# Mutating an antibody against acylphosphatase

This site on a gammaproteobacterial acylphosphatase poses a problem of mixed chemistry. Its largely helical surface interleaves charged and hydrophobic side chains, so a binder must cover the greasy patches without stranding charges away from water. Our binder is an antibody Fv. All structures and binding outcomes here are computed, not measured.

Target sequence: MKKIQVKVNGKVQGVWFRQSTKQVAQELGIVGYAHNLPDSSVDVVAIGEEESIRQLIHFLEKGPELALVTGITISDYHGAGFTSFTTD

Starting antibody: VH: EVQLVQSGAEVKKPGESLKISCKGSGYKFIKYDMGWVRQMPGKGLEWMGVINTVTLEARYSPSFQGQVTISADKSISTAYLQWSSLKASDTAMYYCARDLLLIIENGLDKGLDVWGKGTTVTVSS VL: QSVLTQPPSASGTPGQRVTISCSGSSSNIGRKGVYWYQQLPGTAPKLFIYRNNERPSGVPDRFSGSKSGTSASLAISGLRSEDEADYYCAAWDVSLDGFVFGTGTKVTVL

The predicted pose of the binder on its target:
């Protein structure tokens, strides 16, 4: 299992980003969350098989049609586990 | 064993439509993207585009935008390359290839790791 | 159209070392990993080097890759007749948002 945290920068709030991320994660069998941050970025925590995590990152680099992703930063996640993928 | 099985050779006339296929086996189809590569007779490799197998959104090289349609049916693990009106200049070998997708600090490094054997398309009057 | 530039040909005798250059830009090789493909006559390309210098399982260690700045190199040591093939470099290009191939190098074993 791969455990990552991704900070997504750009025009990524108010553009269906968190819900689109949830839909992709659920299809891939990934648990975690997508949350808006006060600095206008989105915080994504994802736990799943490495191949599924690779495909989620591929989605996060682009986002849904209305989003404009300007960059992402990927780090290891060391926190608690999850039973589902949620949004705030 | 990971394999990409492409549909058989095609002989067509200018103006005809064509849809060729690439079926992935030995892996979970939606865990990788699928790219298409053209090789004209005696020429090098040309990346045509890629389909995201989760979202089903395609992305094209500028040279191929509007010239072909890339699609997939994830229920049968199959990607497609399609022309609405073939030209003689479409005569080539067409490969599908699976995207490796490597995790790096600022995203993914992308590269084609497994290739189909190719589909020969011949378009002649 | 952005492409990676390779010499059109290279040659050597059995046992020699052959190198193939690949010249790109800051939008591709300068930012992204370099891939090398071998294409034997009449066959599909096969991945020989990924992420600049990594070899997939089954590729002999006499094949090696390197990268410096916006250029990359594939080296074949101990050249053998079965290495006679076309070789392509490739990398993702962030400006094009797409994958780009090199022009290809035909390696001949003399």

Numbering runs sequentially along each chain, not by an antibody scheme. Residues marked heavy or light are the antibody's, and the parent sequence is the best design so far.

## 1. Heavy Leu101Lys and Glu105Tyr

In CDR-H3, heavy Leu101 packs against target Arg54 and hydrogen-bonds to it through the backbone, while heavy Glu105 pairs backbones with target Ile74. Together, these mutations are predicted to strongly disfavor binding. No reliable pose emerges. Lysine may repel the arginine, but the two effects cannot be separated.

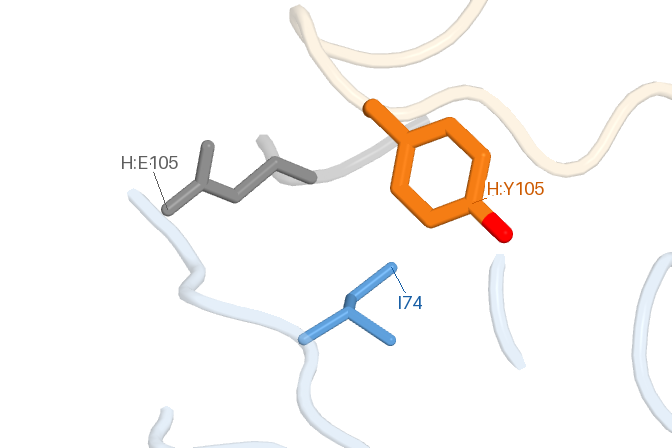
Heavy Glu105Tyr beside target Ile74, with the mutant laid onto the parent's pose (old side chain gray, new orange, target residues blue). Dashes in these pictures mark polar contacts in a single prediction; only those that persist from model to model count as bonds in the text.

## 2. Heavy Asn52Leu

Heavy Asn52, in CDR-H2, only grazes target Gln55 and His58. Per the model, binding moves sharply upward, and this mutant becomes the parent sequence. Leucine packs against target His58, and heavy Ile30 gains contact with target Leu28. A nonpolar side chain probably fills space that the amide used poorly.

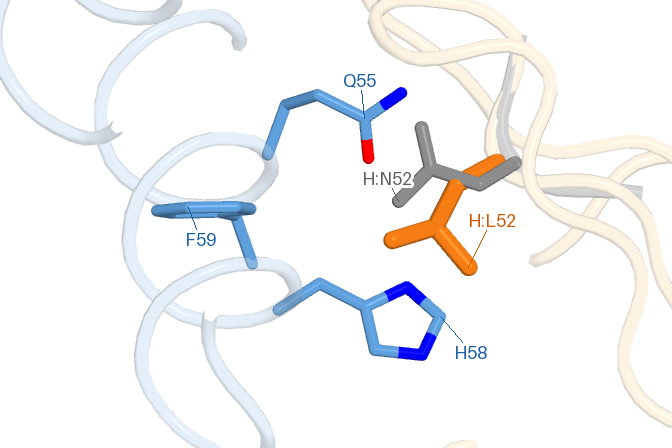
Heavy Asn52Leu with target Gln55, His58 and Phe59.

## 3. Heavy Thr55Val

Heavy Thr55, in CDR-H2, rests against target Phe59. The valine mutant is predicted to perform worse than the parent. It keeps that packing, so the contacts do not explain the loss.

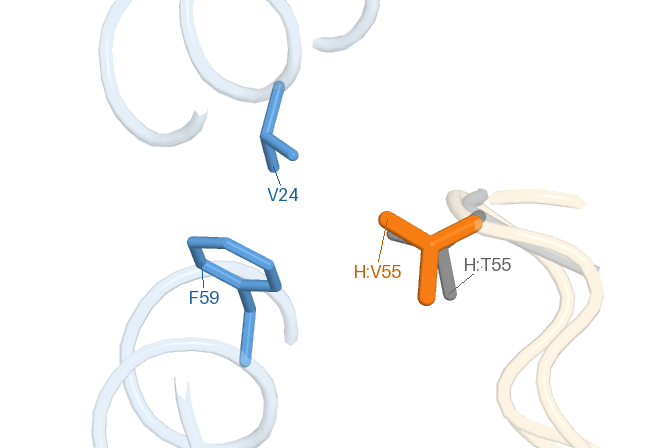
Heavy Thr55Val with target Val24 and Phe59.

## 4. Heavy Leu52Ile and Leu101Glu

Both leucines touch target His58, and heavy Leu101 also covers target Arg54. With these mutations, the antibody is expected to bind far worse. The pose shifts and both positions lose their packing, although the backbone bond to target Arg54 survives. Glutamate forms no salt bridge with that arginine. Lost nonpolar contact is a plausible cause, but either mutation could be responsible.

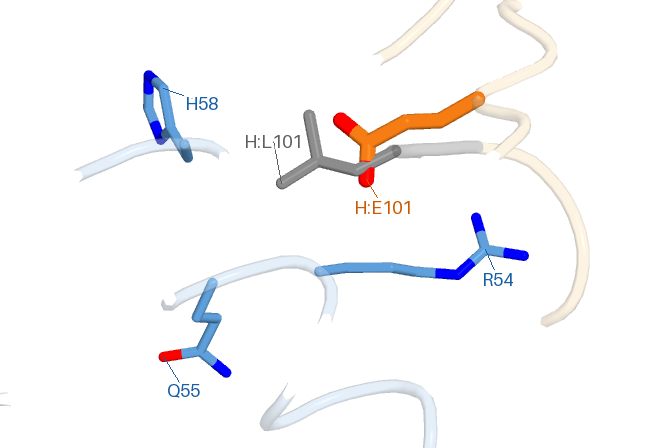
Heavy Leu101Glu with target Arg54, Gln55 and His58.

## 5. Heavy Tyr32Leu

Heavy Tyr32, in CDR-H1, both packs against and hydrogen-bonds to target Glu51. The computed call is much worse. Leucine merely brushes target Arg54 and Gln55, and heavy Ile30 loses packing too. Tyrosine's reach and hydroxyl apparently help seat this loop.

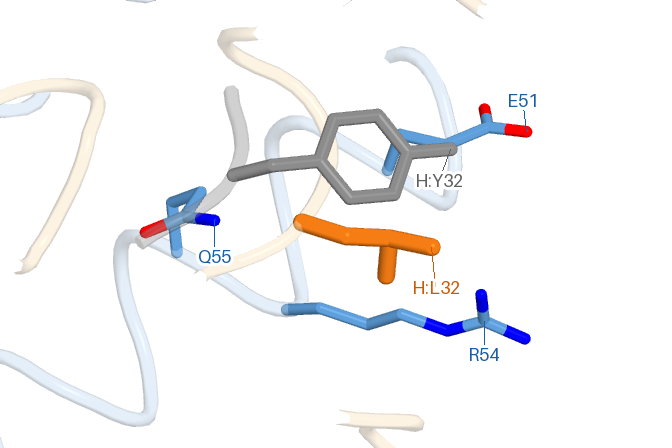
Heavy Tyr32Leu with target Glu51, Arg54 and Gln55.

## 6. Heavy Leu108Phe

Heavy Leu108, in CDR-H3, nestles against target Ile57, His58 and Glu61, with a backbone hydrogen bond to the last. Phenylalanine here strongly disfavors modelled binding. The complex has no dependable pose, perhaps because a rigid ring cannot fit where leucine does.

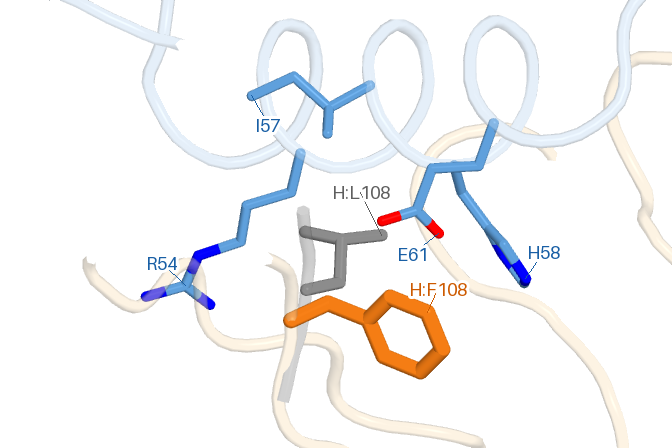
Heavy Leu108Phe with target Arg54, Ile57, His58 and Glu61.

## 7. Heavy Glu57Gln

Heavy Glu57, in CDR-H2, makes only glancing contact with target Lys62. Predicted binding moves neither up nor down, so the parent stays. Glutamine skims target Phe59 and the stretch from Gly63 to Glu65. The charge seems to matter little at this edge.

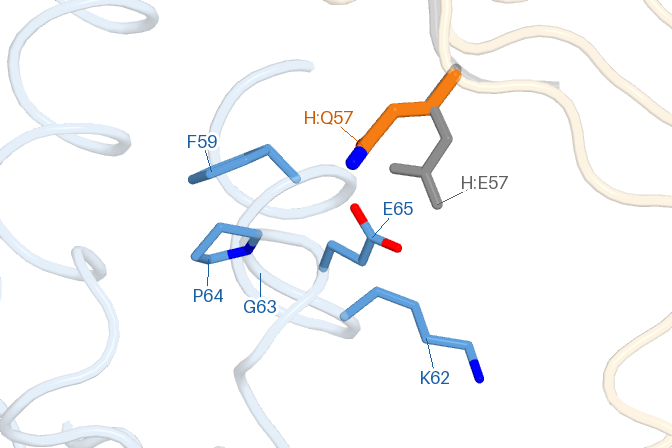
Heavy Glu57Gln with target Phe59, Lys62, Gly63, Pro64 and Glu65.

## 8. Heavy Asp33Ser

Heavy Asp33, in CDR-H1, hydrogen-bonds to target Gln55 and His58 and packs against the histidine. The serine mutant outperforms the parent in the prediction and replaces it. Both hydrogen bonds persist, and the pose shifts, bringing heavy Leu52 onto target Phe59. Serine likely provides the same bonds without the cost of burying a charge.

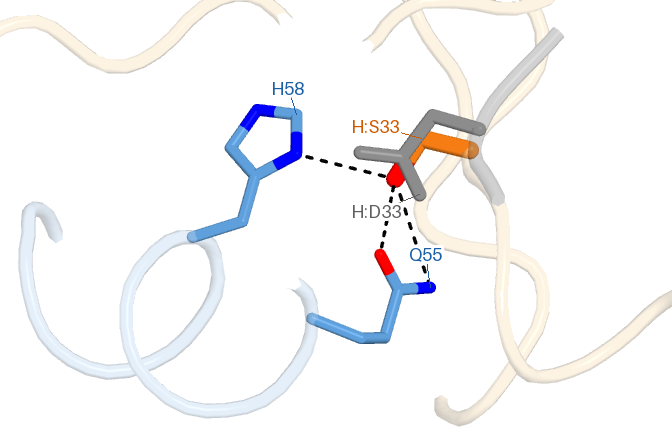
Heavy Asp33Ser with target Gln55 and His58.

## 9. Heavy Arg59Tyr

Heavy Arg59, in CDR-H2, hydrogen-bonds to the backbone of target His58 and Phe59 and lies against His58 and Lys62. With tyrosine, the antibody is expected to bind about equally well, and the parent stays. Of those contacts, only the packing on target Lys62 remains, so arginine's bonds appear dispensable. Light Asp97 also loses its salt bridge to that lysine.

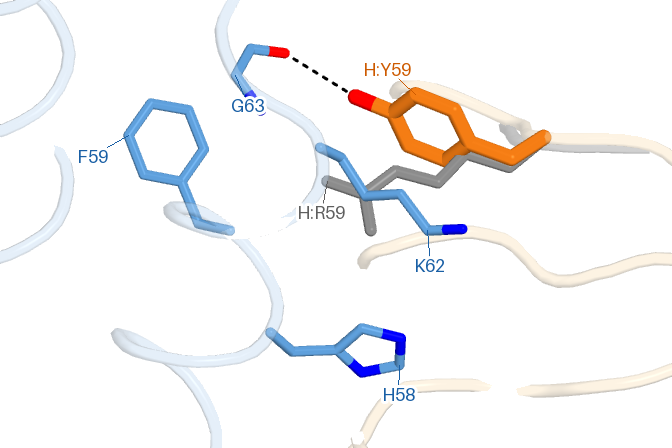
Heavy Arg59Tyr with target His58, Phe59, Lys62 and Gly63.

## 10. Heavy Val54Tyr

Heavy Val54, in CDR-H2, sits among target Val24, Glu27, Leu28 and Gln55. The computed verdict is far worse. No convincing pose is found, suggesting that this niche is too tight for tyrosine.

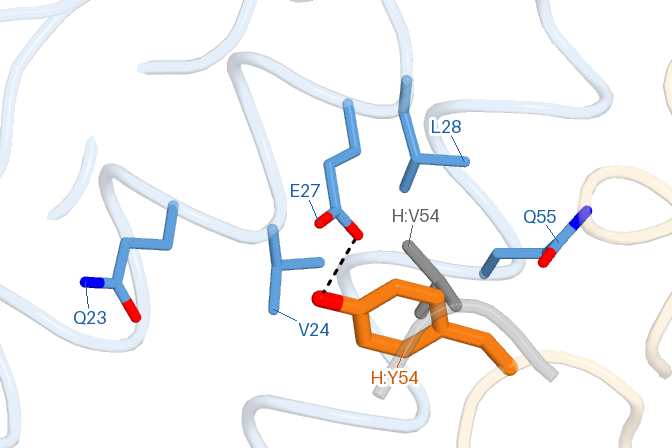
Heavy Val54Tyr with target Gln23, Val24, Glu27, Leu28 and Gln55.

## 11. Heavy Lys31Arg

Heavy Lys31, in CDR-H1, forms salt bridges with target Glu49 and Glu51. Arginine has an essentially neutral influence on predicted binding and is not kept. It retains the bridge to target Glu51 and trades the other for a hydrogen bond to target Ser52. Either cation seems to suit this acidic corner.

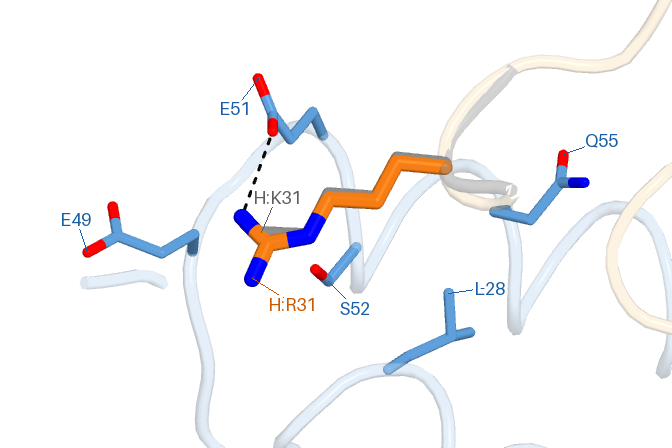
Heavy Lys31Arg with target Leu28, Glu49, Glu51, Ser52 and Gln55.

## 12. Heavy Ser33Trp

Heavy Ser33 hydrogen-bonds to target Gln55 and His58. Per the model, binding falls steeply with tryptophan. The pose becomes uncertain, probably because the indole overfills a space suited to a small polar group.

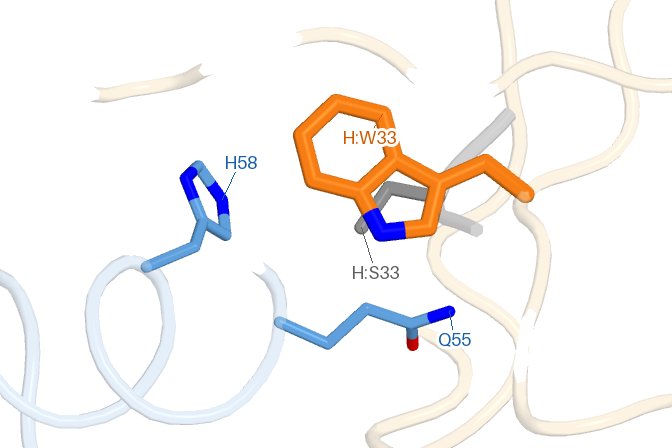
Heavy Ser33Trp with target Gln55 and His58.

## 13. Heavy Arg59Tyr and light Gly98Met

Heavy Arg59 contacts target His58, Phe59 and Lys62, whereas light Gly98, in CDR-L3, has no lasting target contact. The double mutant is predicted to perform better and becomes the parent sequence. Tyrosine packs against target Lys62, but methionine makes no stable contact. The pose shifts, and heavy Thr53 regains a hydrogen bond to target Gln55. Because tyrosine alone was neutral, methionine likely contributes, by itself or through the pairing, perhaps by reshaping its loop.

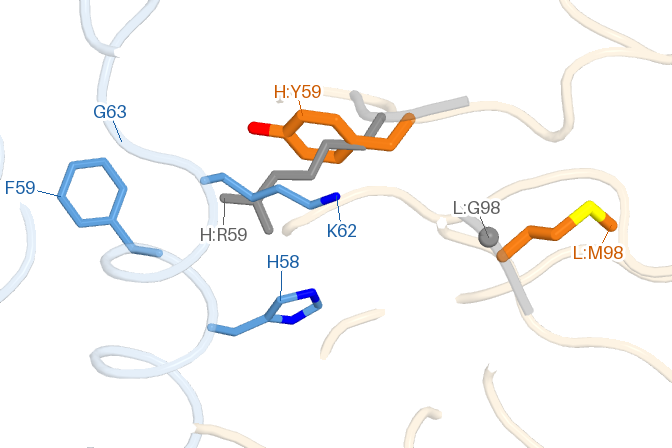
Heavy Arg59Tyr and light Gly98Met with target His58, Phe59, Lys62 and Gly63.

## 14. Light Asp97Ser

Light Asp97, in CDR-L3, forms a salt bridge with target Lys62. With serine, the antibody is expected to bind worse. The contact disappears, the pose shifts, and heavy Leu101 lets go of target Arg54. The bridge may steady this parent, although mutant 9 lost it without evident cost.

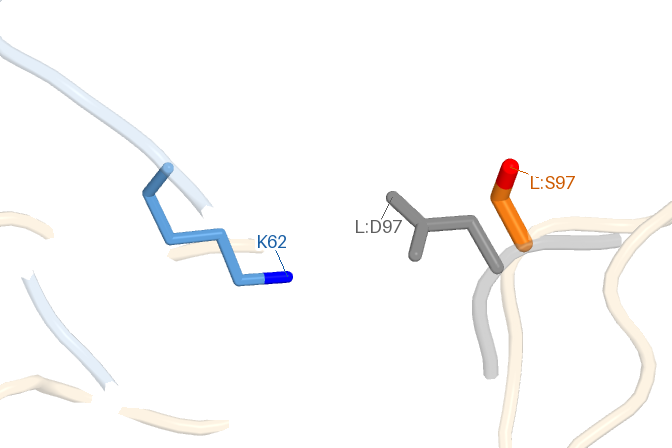
Light Asp97Ser with target Lys62.

## 15. Heavy Tyr32Asn and Leu52Asn

Heavy Tyr32 engages target Glu51, while heavy Leu52 covers target Gln55, His58 and Phe59. The model's call is worse. Both asparagines make only faint contact. This fits the earlier single mutants at these positions, though each mutation's share is unknown.

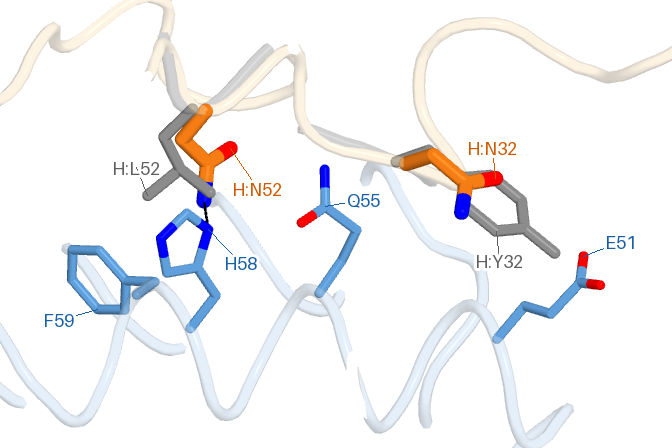
Heavy Tyr32Asn and Leu52Asn with target Glu51, Gln55, His58 and Phe59.

## 16. Heavy Tyr59Ser

Heavy Tyr59 leans on target Lys62. Serine is predicted to have little influence on binding, and the parent stays. It scarcely reaches the lysine, again suggesting a tolerant position.

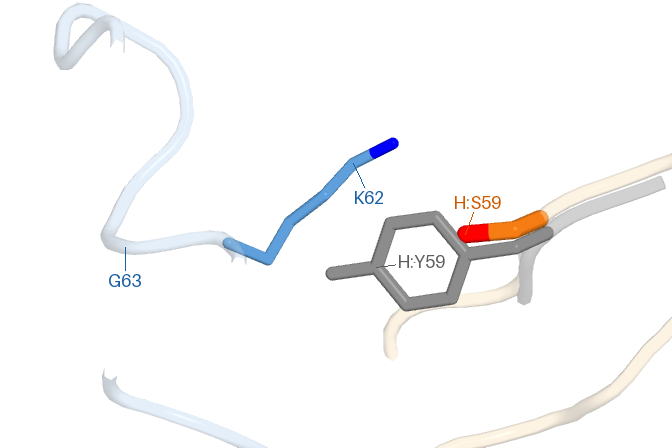
Heavy Tyr59Ser with target Lys62 and Gly63.

## 17. Heavy Gly107Tyr

Heavy Gly107, in CDR-H3, lies close to target Ile57, Glu61, Ile72 and Ile74, hardly touching them. Modelled binding moves downward. Tyrosine only grazes target Lys2 and Asp76, and heavy Leu101 loses its hold on target Arg54 and His58. The loop may need glycine's small size or flexibility.

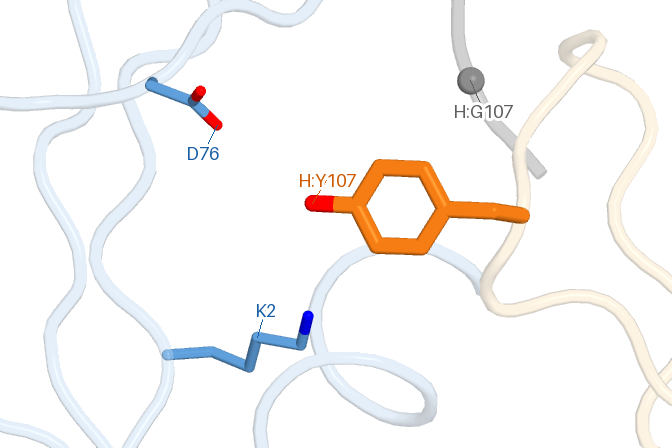
Heavy Gly107Tyr with target Lys2 and Asp76, the parent laid onto the mutant's pose.

## What this target wants

The best design is mutant 13, carrying heavy Asp33Ser, Asn52Leu and Arg59Tyr with light Gly98Met. It is predicted to bind far better than the starting antibody, with a confidently modelled interface.

Final antibody: VH: EVQLVQSGAEVKKPGESLKISCKGSGYKFIKYSMGWVRQMPGKGLEWMGVILTVTLEAYYSPSFQGQVTISADKSISTAYLQWSSLKASDTAMYYCARDLLLIIENGLDKGLDVWGKGTTVTVSS VL: QSVLTQPPSASGTPGQRVTISCSGSSSNIGRKGVYWYQQLPGTAPKLFIYRNNERPSGVPDRFSGSKSGTSASLAISGLRSEDEADYYCAAWDVSLDMFVFGTGTKVTVL

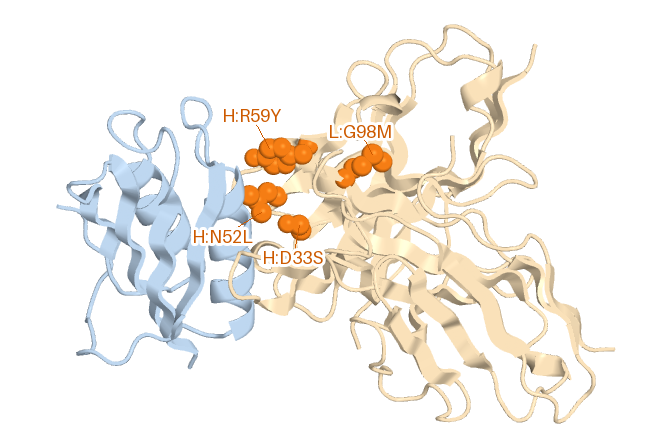
The final complex, with the target pale blue, the antibody pale orange and the mutated side chains as orange spheres.

The predictions favor compact aliphatic side chains against the target's helices: heavy Leu52 over Gln55, His58 and Phe59, heavy Val54 beside Val24 and Leu28, and heavy Leu108 against Ile57 and His58. Heavy Leu101 covers target Arg54, though it was never mutated alone.

Among polar contacts, they favor a small, neutral hydrogen-bonding residue at heavy 33, tyrosine at heavy 32 for target Glu51, a cation at heavy 31, and aspartate at light 97 for target Lys62. Threonine at heavy 55, glycine at heavy 107 and, alongside heavy Tyr59, methionine at light 98 are also preferred, for less clear reasons. Heavy 57 and 59 tolerate the changes tried.

Above all, the predictions argue against large aromatic rings at heavy 33, 54, 107 and 108, and against giving up the packing at heavy 32 and 52.